# Designing a nanobody against a FliJ family protein

The surface this nanobody covers is helical, with glutamates and lysines set among a tyrosine and several small or aliphatic side chains. It belongs to a flagellar FliJ family protein from Lachnospiraceae, and the sequence used may represent just one domain.

Target sequence: MKKFFFSLDTVLNYKEQVLDGLKAEHARILAKVRECERTIETMEEEHRRCTIEFRNSRMSGMKICDIHTYENYLEALGIKIKKKYEELAKLQEKEEAKRNEVVEAKKKLPP

Starting nanobody: EVQLQASGGGLVQAGGSLRLSCAASRSISRVLRRGWYRQAPGKQRELVASIQRYDITNYPDSVKGRFAISRDNAENTVYLQMNSLKPEDTAVYYCNTRDRSGEEFWGQGTQVTVSS

Folding the sequences together gives this model.
Amino acid sequence: MKKFFFSLDTVLNYKEQVLDGLKAEHARILAKVRECERTIETMEEEHRRCTIEFRNSRMSGMKICDIHTYENYLEALGIKIKKKYEELAKLQEKEEAKRNEVVEAKKKLPP
Amino acid sequence: EVQLQASGGGLVQAGGSLRLSCAASRSISRVLRRGWYRQAPGKQRELVASIQRYDITNYPDSVKGRFAISRDNAENTVYLQMNSLKPEDTAVYYCNTRDRSGEEFWGQGTQVTVSS
């Protein structure tokens, strides 16, 4: 019957596999963070563009129904943006936690 | 060019308080997030507090309830109120701003030392 040996090389290979898995998980979370940031940028740019358009249209004269249309749209968009910032904060918390796991796993490997 | 100037660090006894300030040399357009990080010797830099639009804040458990981030947009300044300080809070504290294009601006560090 052969003995099974656990060697330093076997332990090192296992730790490298764990690190690689953590890095992959971190990359997936970071991608979600970046997508959320991009979505916020798009919505805030649209909010800014619409605000300027509304201001310019008011200076030229507007029907009351058109004023209400702009006001309702900007309010709804502002609510969506706020909710997206709340989502971003949760994603950033997850990204930081996973990044710390990656750092701790790196410390367990030799230079 | 935007420069962030962090100040308010110093030496304080355990249980004490400090208030850090980070002023921007001019308004930063399209700010996404402002925050504070710290780095102790031999340790990785870690987030201590962040604030985003709508005053949405985030804190790690190690400082939650003791530290509070706030901002004054008219003065282009963020603050970190640090209460109930512990020796393990000893670090260089850095302020950071991230805009919506992904550009980051970092301040010079301010030393905080908490003696036991």

Every structure and outcome here is computed, and nothing has been measured. Each candidate is made from the baseline, the best design so far, and compared with it. Residues are numbered sequentially along each chain, without an antibody numbering scheme. Mutations are always in the binder, whose starting sequence has no reliably predicted position on the target.

## Arg53Pro

Arg53Pro, in CDR2, leaves the prediction essentially unchanged. Neither version docks convincingly, so there are no contacts to compare, and the starting design remains the baseline.

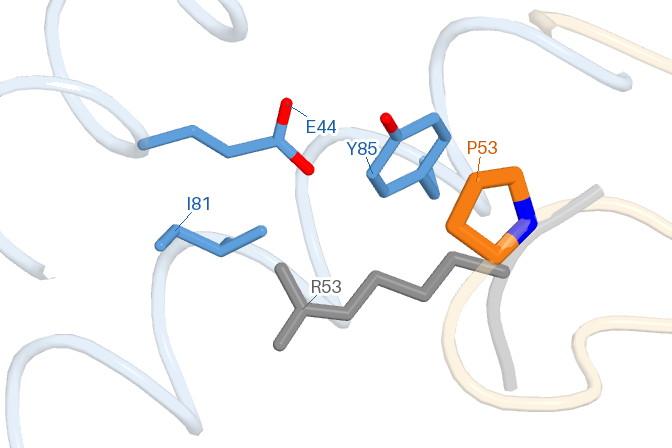
Arg53Pro near target Glu44, Ile81 and Tyr85, with the old side chain gray, the new one orange and target residues blue. Dashes in these pictures mark polar contacts in a single prediction; the description keeps to bonds found in a majority of the models.

## Arg30Met and Arg100Gln

With Arg30Met in CDR1 and Arg100Gln in CDR3, the candidate comes out behind in the prediction. Two positive charges are gone, but with both placements uncertain, no contact explains the decline.

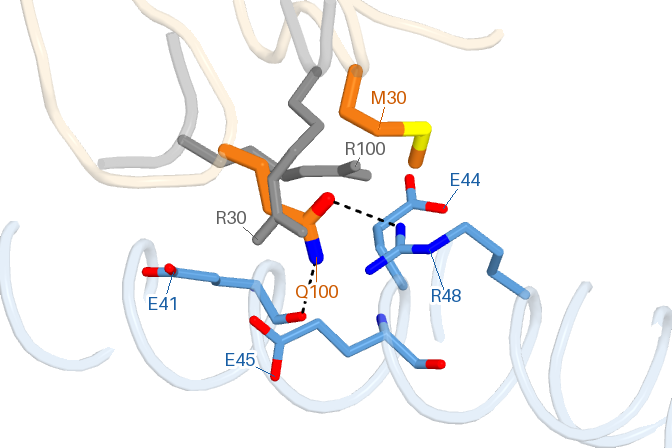
Arg30Met and Arg100Gln near target Glu41, Glu44, Glu45 and Arg48.

## Tyr54Leu and Ile56Val

Tyr54Leu and Ile56Val, both in CDR2, strengthen predicted binding. A well-defined complex appears, with binder Leu54 against target Ile81 and Lys82, and binder Val56 against target Lys82, Tyr85 and Glu86. Lysine and glutamate have nonpolar stems beneath their charged tips, which compact hydrocarbon side chains can cover. The smaller residues may fit this helix better, although their contributions cannot be separated. Both enter the baseline.

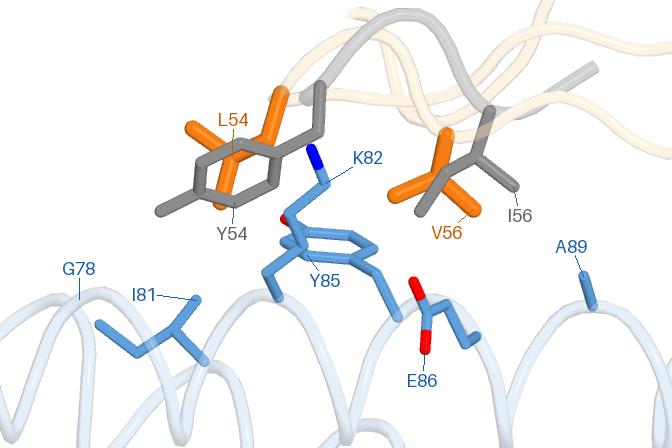
Tyr54Leu and Ile56Val beside target Ile81, Lys82, Tyr85 and Glu86.

## Arg53Pro with Leu54 and Val56 present

On this baseline, Arg53Pro comes out ahead in the prediction. The arginine forms a salt bridge with target Glu44, and both touches and hydrogen-bonds to target Tyr85. Proline retains only the packing against Tyr85, so its advantage may lie in stiffening the loop. It is kept, showing that a mutation with no effect in one background can help in another.

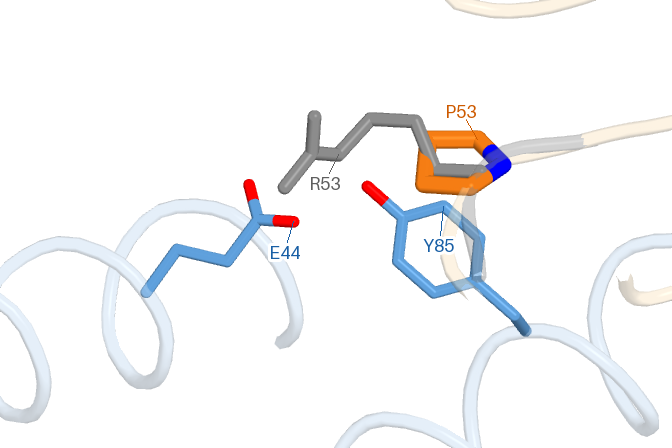
Arg53Pro beside target Glu44 and Tyr85.

## Ser29Pro, Gln52Leu and Glu104Gln

Predicted binding is stronger with Ser29Pro, Gln52Leu and Glu104Gln together. Binder Gln52 touches target Tyr85 and hydrogen-bonds to Gln92; leucine gives up that bond but lies against Tyr85, Leu88 and Ala89, a nonpolar patch that suits it. Binder positions 29 and 104 make no consistent target contact before or after. Leu52 is thus a plausible but unproven cause, and all three mutations are carried forward.

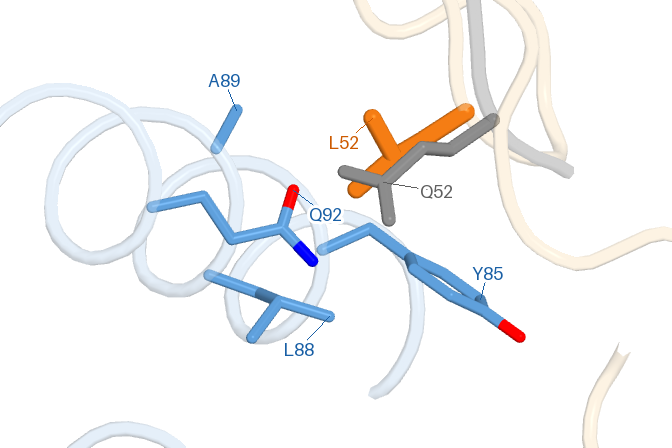
Gln52Leu beside target Tyr85, Leu88, Ala89 and Gln92.

## Pro53Phe and Arg100Lys

Pro53Phe with Arg100Lys falls far behind in the prediction, and the binder no longer docks reliably. In the baseline, Pro53 rests on target Tyr85, while Arg100 forms a salt bridge with target Glu44 and a hydrogen bond to Tyr85. Lysine keeps the charge but lacks arginine's broad, branched tip, and phenylalanine is bulkier and less constrained than proline. Either could be responsible.

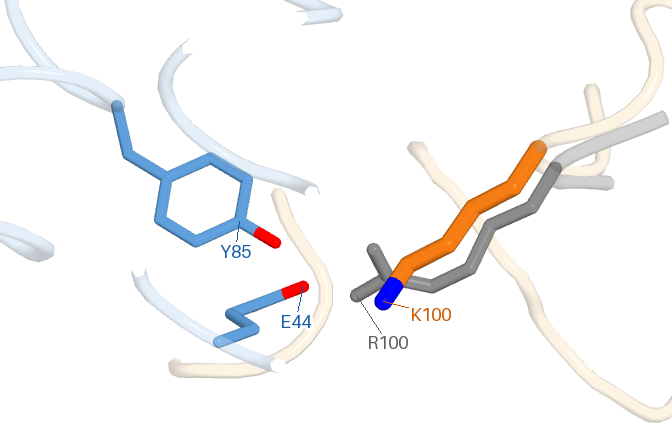
Arg100Lys, overlaid on the baseline pose, with target Glu44 and Tyr85.

## Leu54Ile and Asn58Ser

Leu54Ile and Asn58Ser weaken predicted binding. Isoleucine keeps leucine's contacts with target Ile81 and Lys82 and adds Tyr85. Serine keeps asparagine's hydrogen bond to target Glu93 but no longer reaches Ala89. Binder Val56 also loses target Lys82, and binder Arg98 loses its salt bridge with target Glu96. These losses may outweigh the added contact, and the baseline stands.

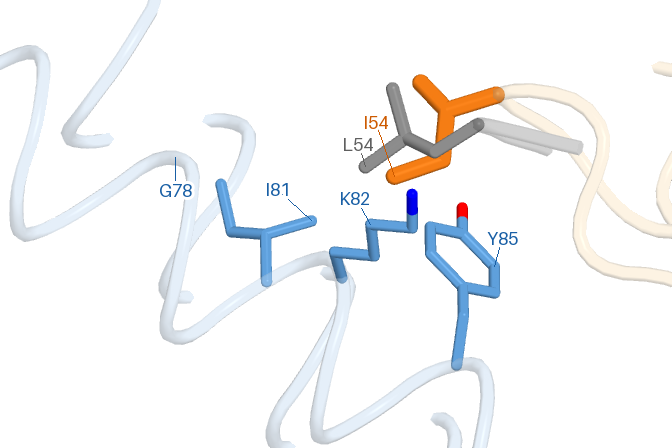
Leu54Ile beside target Gly78, Ile81, Lys82 and Tyr85.

## Leu54Asp, Asn58Tyr and Arg98Pro

Combining Leu54Asp, Asn58Tyr and Arg98Pro makes predicted binding much weaker, with no dependable placement. Aspartate puts a charge where leucine covered target Ile81, tyrosine adds bulk by target Ala89 and Glu93, and proline cannot replace the salt bridge to target Glu96. The damage cannot be assigned to any one of them.

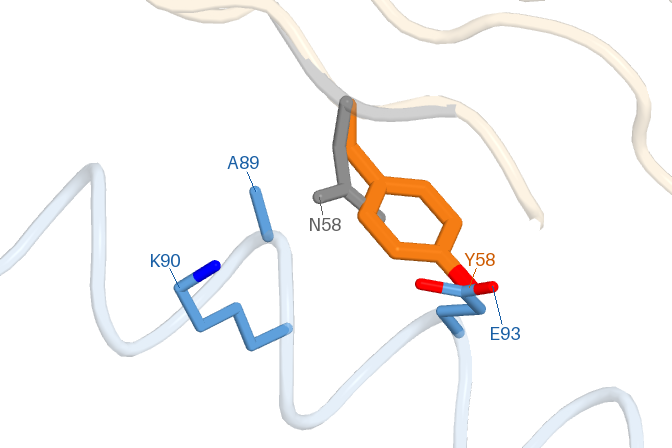
Asn58Tyr, overlaid on the baseline pose, with target Ala89, Lys90 and Glu93.

## Arg100Met

Arg100Met alone puts the candidate far behind in the prediction, and the docking becomes uncertain. Methionine is long and flexible, but can neither pair with the charge of target Glu44 nor donate a hydrogen bond to target Tyr85. This single mutation suggests that the arginine's polar tip anchors the complex.

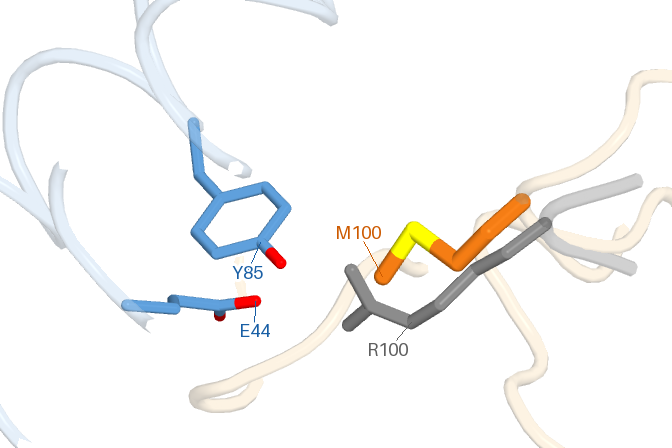
Arg100Met beside target Glu44 and Tyr85.

## Leu54Ile, Tyr59Leu and Arg100Asn

With Leu54Ile, Tyr59Leu and Arg100Asn, predicted binding drops sharply and no clear binding position remains. Binder Tyr59 only grazes target Glu93, and Ile54 has already appeared in a docked candidate. Suspicion therefore falls mainly on Asn100, which is short and uncharged, though it is not tested alone.

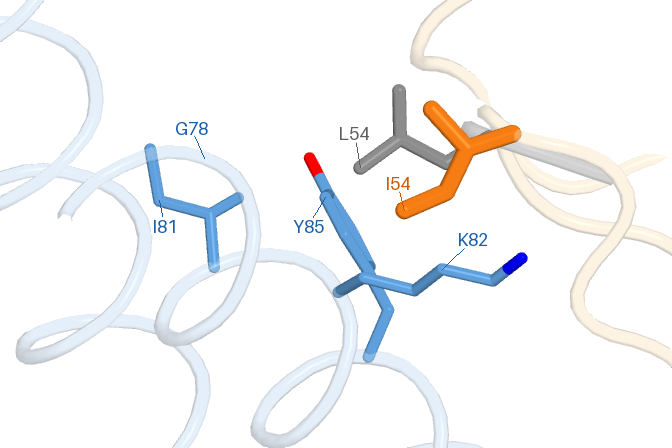
Leu54Ile, overlaid on the baseline pose, with target Ile81, Lys82 and Tyr85.

## Arg33Met, Leu52Ile and Leu54Met

Arg33Met, Leu52Ile and Leu54Met come out far behind in the prediction, without a settled complex. In the baseline, CDR1's Arg33 lies against target Gln92, hydrogen-bonds to it and forms a salt bridge with Glu96. Methionine cannot reproduce those polar links. The other two mutations stay hydrophobic but reshape the surface facing the helix, so they may contribute too.

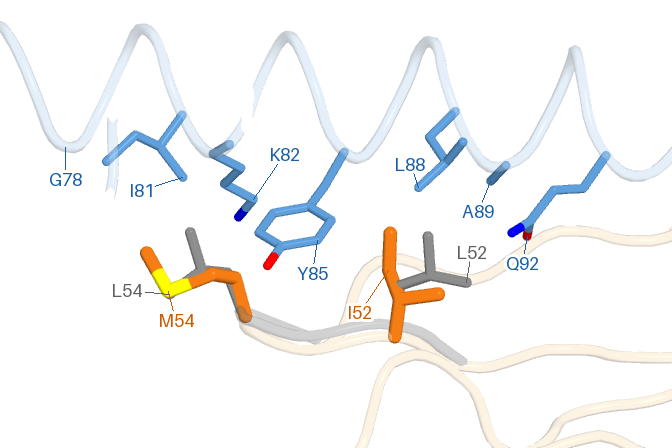
Leu52Ile and Leu54Met, overlaid on the baseline pose, with target Ile81, Lys82, Tyr85 and Leu88.

## Leu52Phe and Val56Gln

Predicted binding is far weaker with Leu52Phe and Val56Gln. The binder moves to a different site, leaving the patch around target Tyr85. Phe52 now meets target Thr69, Tyr70 and Tyr73, while Gln56 meets Tyr73 and Ala76. The larger side chains may fit the original patch poorly, and their new contacts evidently do not compensate.

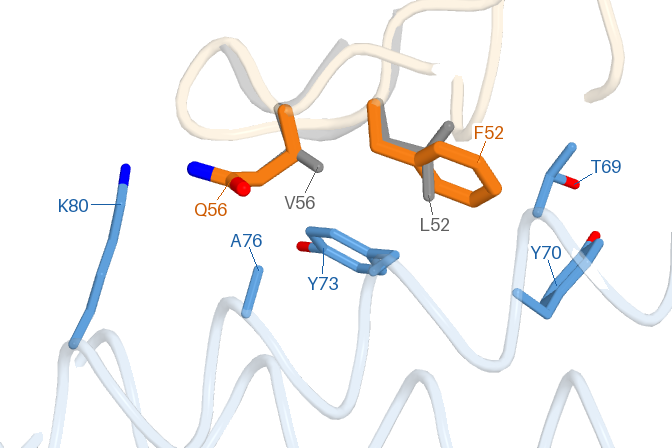
Leu52Phe and Val56Gln, with the baseline overlaid on the candidate's pose, near target Thr69, Tyr70, Tyr73 and Ala76.

## Pro53Val, Asn58Arg and Tyr59Phe

Pro53Val, Asn58Arg and Tyr59Phe leave the candidate far behind in the prediction and without a reliable placement. Valine lacks the backbone ring that rests on target Tyr85, arginine brings a long, charged chain to the spot by target Ala89 and Glu93, and phenylalanine removes a marginal residue's hydroxyl. Lost loop rigidity is one possible explanation.

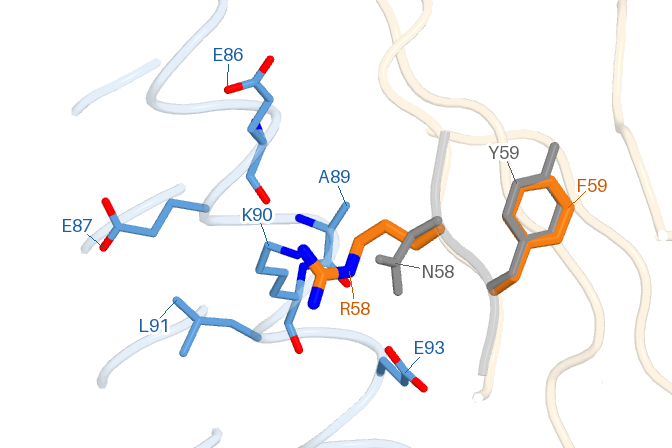
Asn58Arg and Tyr59Phe, overlaid on the baseline pose, with target Ala89, Lys90 and Glu93.

## Leu54Phe and Arg100Tyr

The pair Leu54Phe and Arg100Tyr greatly weakens predicted binding, and the docking is again unresolved. Tyrosine cannot form a salt bridge with target Glu44, while phenylalanine returns an aromatic ring to the space by target Ile81 and Lys82. Losing Arg100 could suffice, so this says little about Phe54 itself.

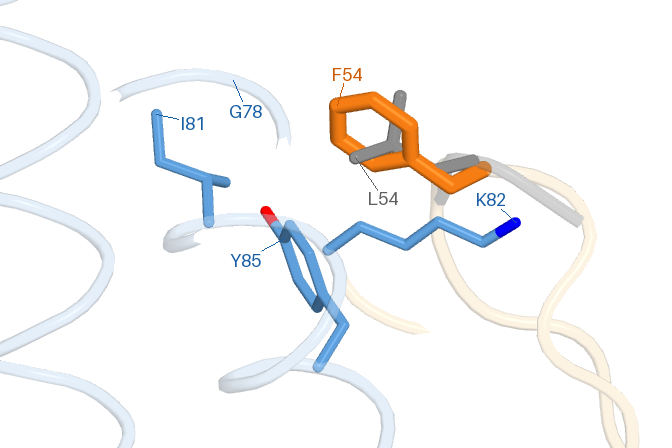
Leu54Phe beside target Gly78, Ile81, Lys82 and Tyr85.

## Leu52Thr and Pro53Arg

Leu52Thr with Pro53Arg trails far behind in the prediction, with no convincing complex. Threonine offers less nonpolar surface to target Tyr85, Leu88 and Ala89, and arginine undoes the favorable proline mutation. Both changes plausibly loosen CDR2's fit around Tyr85.

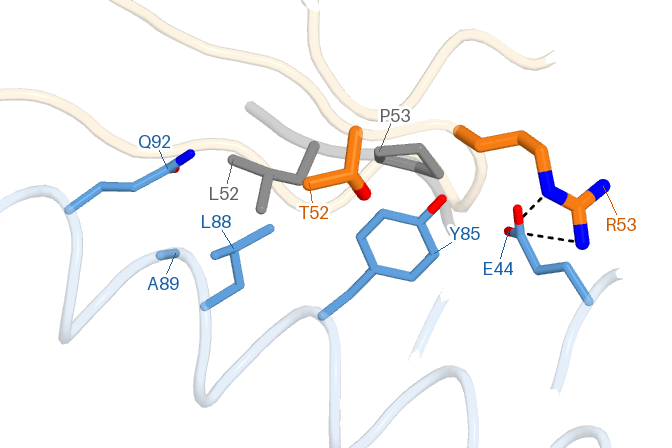
Leu52Thr and Pro53Arg near target Glu44, Tyr85, Leu88 and Ala89.

## Val56Gln

On its own, Val56Gln makes predicted binding much weaker. Glutamine still touches target Lys82 and Glu86 and adds a hydrogen bond to the Lys82 backbone, but loses Tyr85, and the binder shifts. Binder Arg30 gains a salt bridge with target Glu41, and binder Leu32 reaches target Tyr85 and Leu88. Meanwhile, binder Arg33 loses its packing against target Gln92, and both it and binder Tyr37 lose their bonds to target Glu96. A compact nonpolar residue here appears to keep the wider interface aligned.

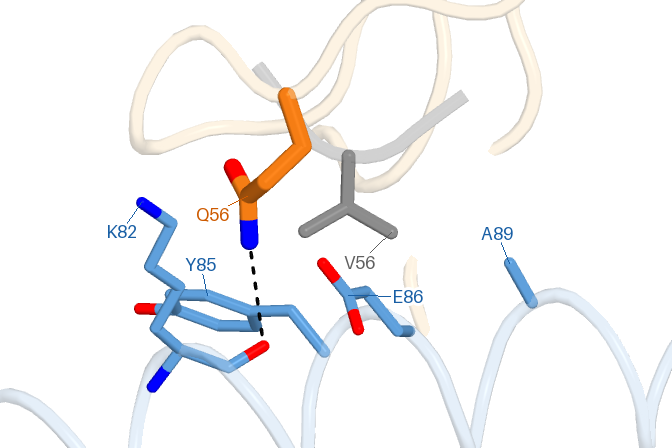
Val56Gln beside target Lys82, Tyr85, Glu86 and Ala89.

## Arg98Leu and Asp99Leu

Arg98Leu and Asp99Leu, in CDR3, come out ahead in the prediction. Binder Arg98 forms a salt bridge with target Glu96 but also sits near the like charge of target Arg99; leucine loses both interactions and just brushes target Gln92. Binder position 99 makes no lasting target contact in either form. Binder Leu32 gains contact with target Leu88 and binder Leu47 with target Glu96, while binder Arg33 loses its Glu96 salt bridge. Reduced repulsion and added packing may explain the gain, and both leucines join the baseline.

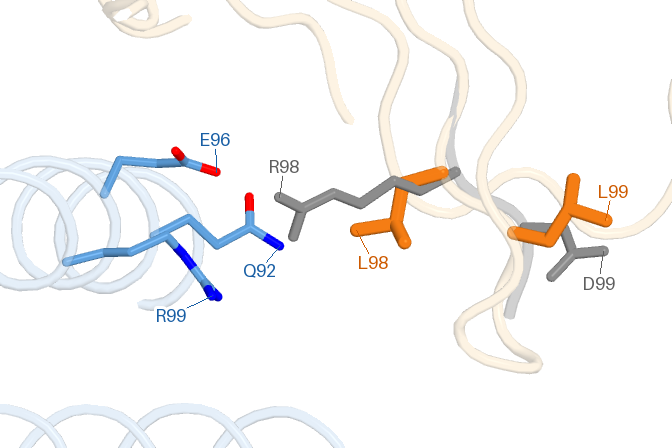
Arg98Leu and Asp99Leu near target Gln92, Glu96 and Arg99.

## Pro53Ala, Val56Ile and Asn58Trp

Predicted binding falls steeply with Pro53Ala, Val56Ile and Asn58Trp, and the binder has no secure placement. Alanine frees the backbone beside target Tyr85, isoleucine enlarges the residue facing target Lys82 and Glu86, and tryptophan may crowd target Ala89 and Glu93. Their separate effects are unknown.

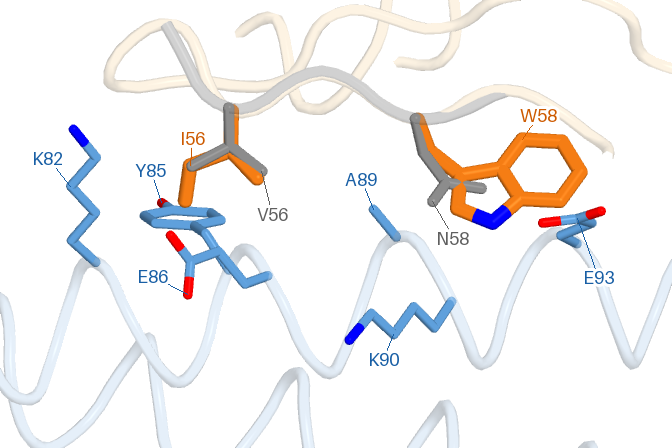
Val56Ile and Asn58Trp, overlaid on the baseline pose, with target Lys82, Tyr85, Ala89 and Glu93.

## Leu52His, Asn58Arg and Tyr59Thr

Leu52His, Asn58Arg and Tyr59Thr come out behind in the prediction. Histidine keeps target Tyr85 and Ala89 but trades Leu88 for a hydrogen bond to Gln92. Arginine still touches target Ala89 and forms a salt bridge with Glu93, yet lies against the positively charged Lys90. Threonine loses the faint Glu93 contact.

Elsewhere, binder Gln44 gains a hydrogen bond to the backbone of target Asn100, but binder Arg33, Leu47 and Leu54 lose packing against target Gln92, Glu96 and Tyr85, respectively. The new polar bonds apparently fail to offset the lost packing and added repulsion, so the baseline stays.

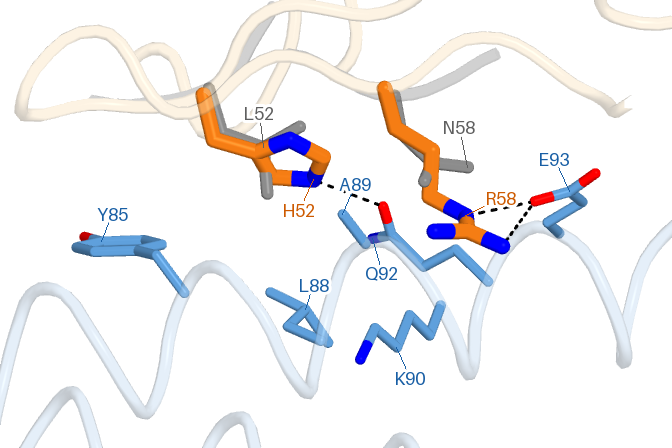
Leu52His and Asn58Arg beside target Tyr85, Leu88, Lys90, Gln92 and Glu93.

## The resulting design

The best design carries Ser29Pro, Gln52Leu, Arg53Pro, Tyr54Leu, Ile56Val, Arg98Leu, Asp99Leu and Glu104Gln. It comes out far ahead of the start in the prediction, with a confidently modelled interface.

Final nanobody: EVQLQASGGGLVQAGGSLRLSCAASRSIPRVLRRGWYRQAPGKQRELVASILPLDVTNYPDSVKGRFAISRDNAENTVYLQMNSLKPEDTAVYYCNTLLRSGEQFWGQGTQVTVSS

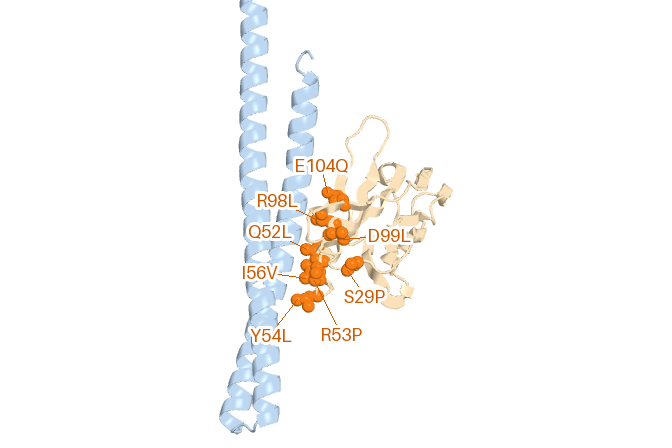
The whole final complex, with the target pale blue, the binder pale orange and side chains that differ from the start as orange spheres.

## What this target wants from a binder

The predictions favor a compact, nonpolar CDR2 around target Tyr85. Binder Leu52, Pro53, Leu54 and Val56 all touch that ring, and together also cover target Ile81, Lys82, Glu86, Leu88 and Ala89. Beside this patch, they favor arginine at binder position 100, linking target Glu44 and Tyr85. Single mutations support Pro53, Val56 and Arg100 most directly.

Other modelled contacts extend the interface. Binder Asn58 hydrogen-bonds to target Glu93, binder Arg33 to target Gln92, and binder Leu32 lies against target Glu37 and Leu88. In the binder's framework, which is never mutated, Tyr37 and Leu47 meet target Glu96, while Gln44 and Arg45 reach the stretch from target Asn100 to Glu104.

The predictions argue against removing binder Arg100 or putting a longer polar side chain at position 56. More tentatively, since the evidence comes from combined mutations, they disfavor replacing Pro53, using bulky or polar residues at 52 and 54, and placing positive charge near target Lys90 or Arg99. Around Tyr85, they generally favor keeping a close nonpolar fit over trading it for another hydrogen bond.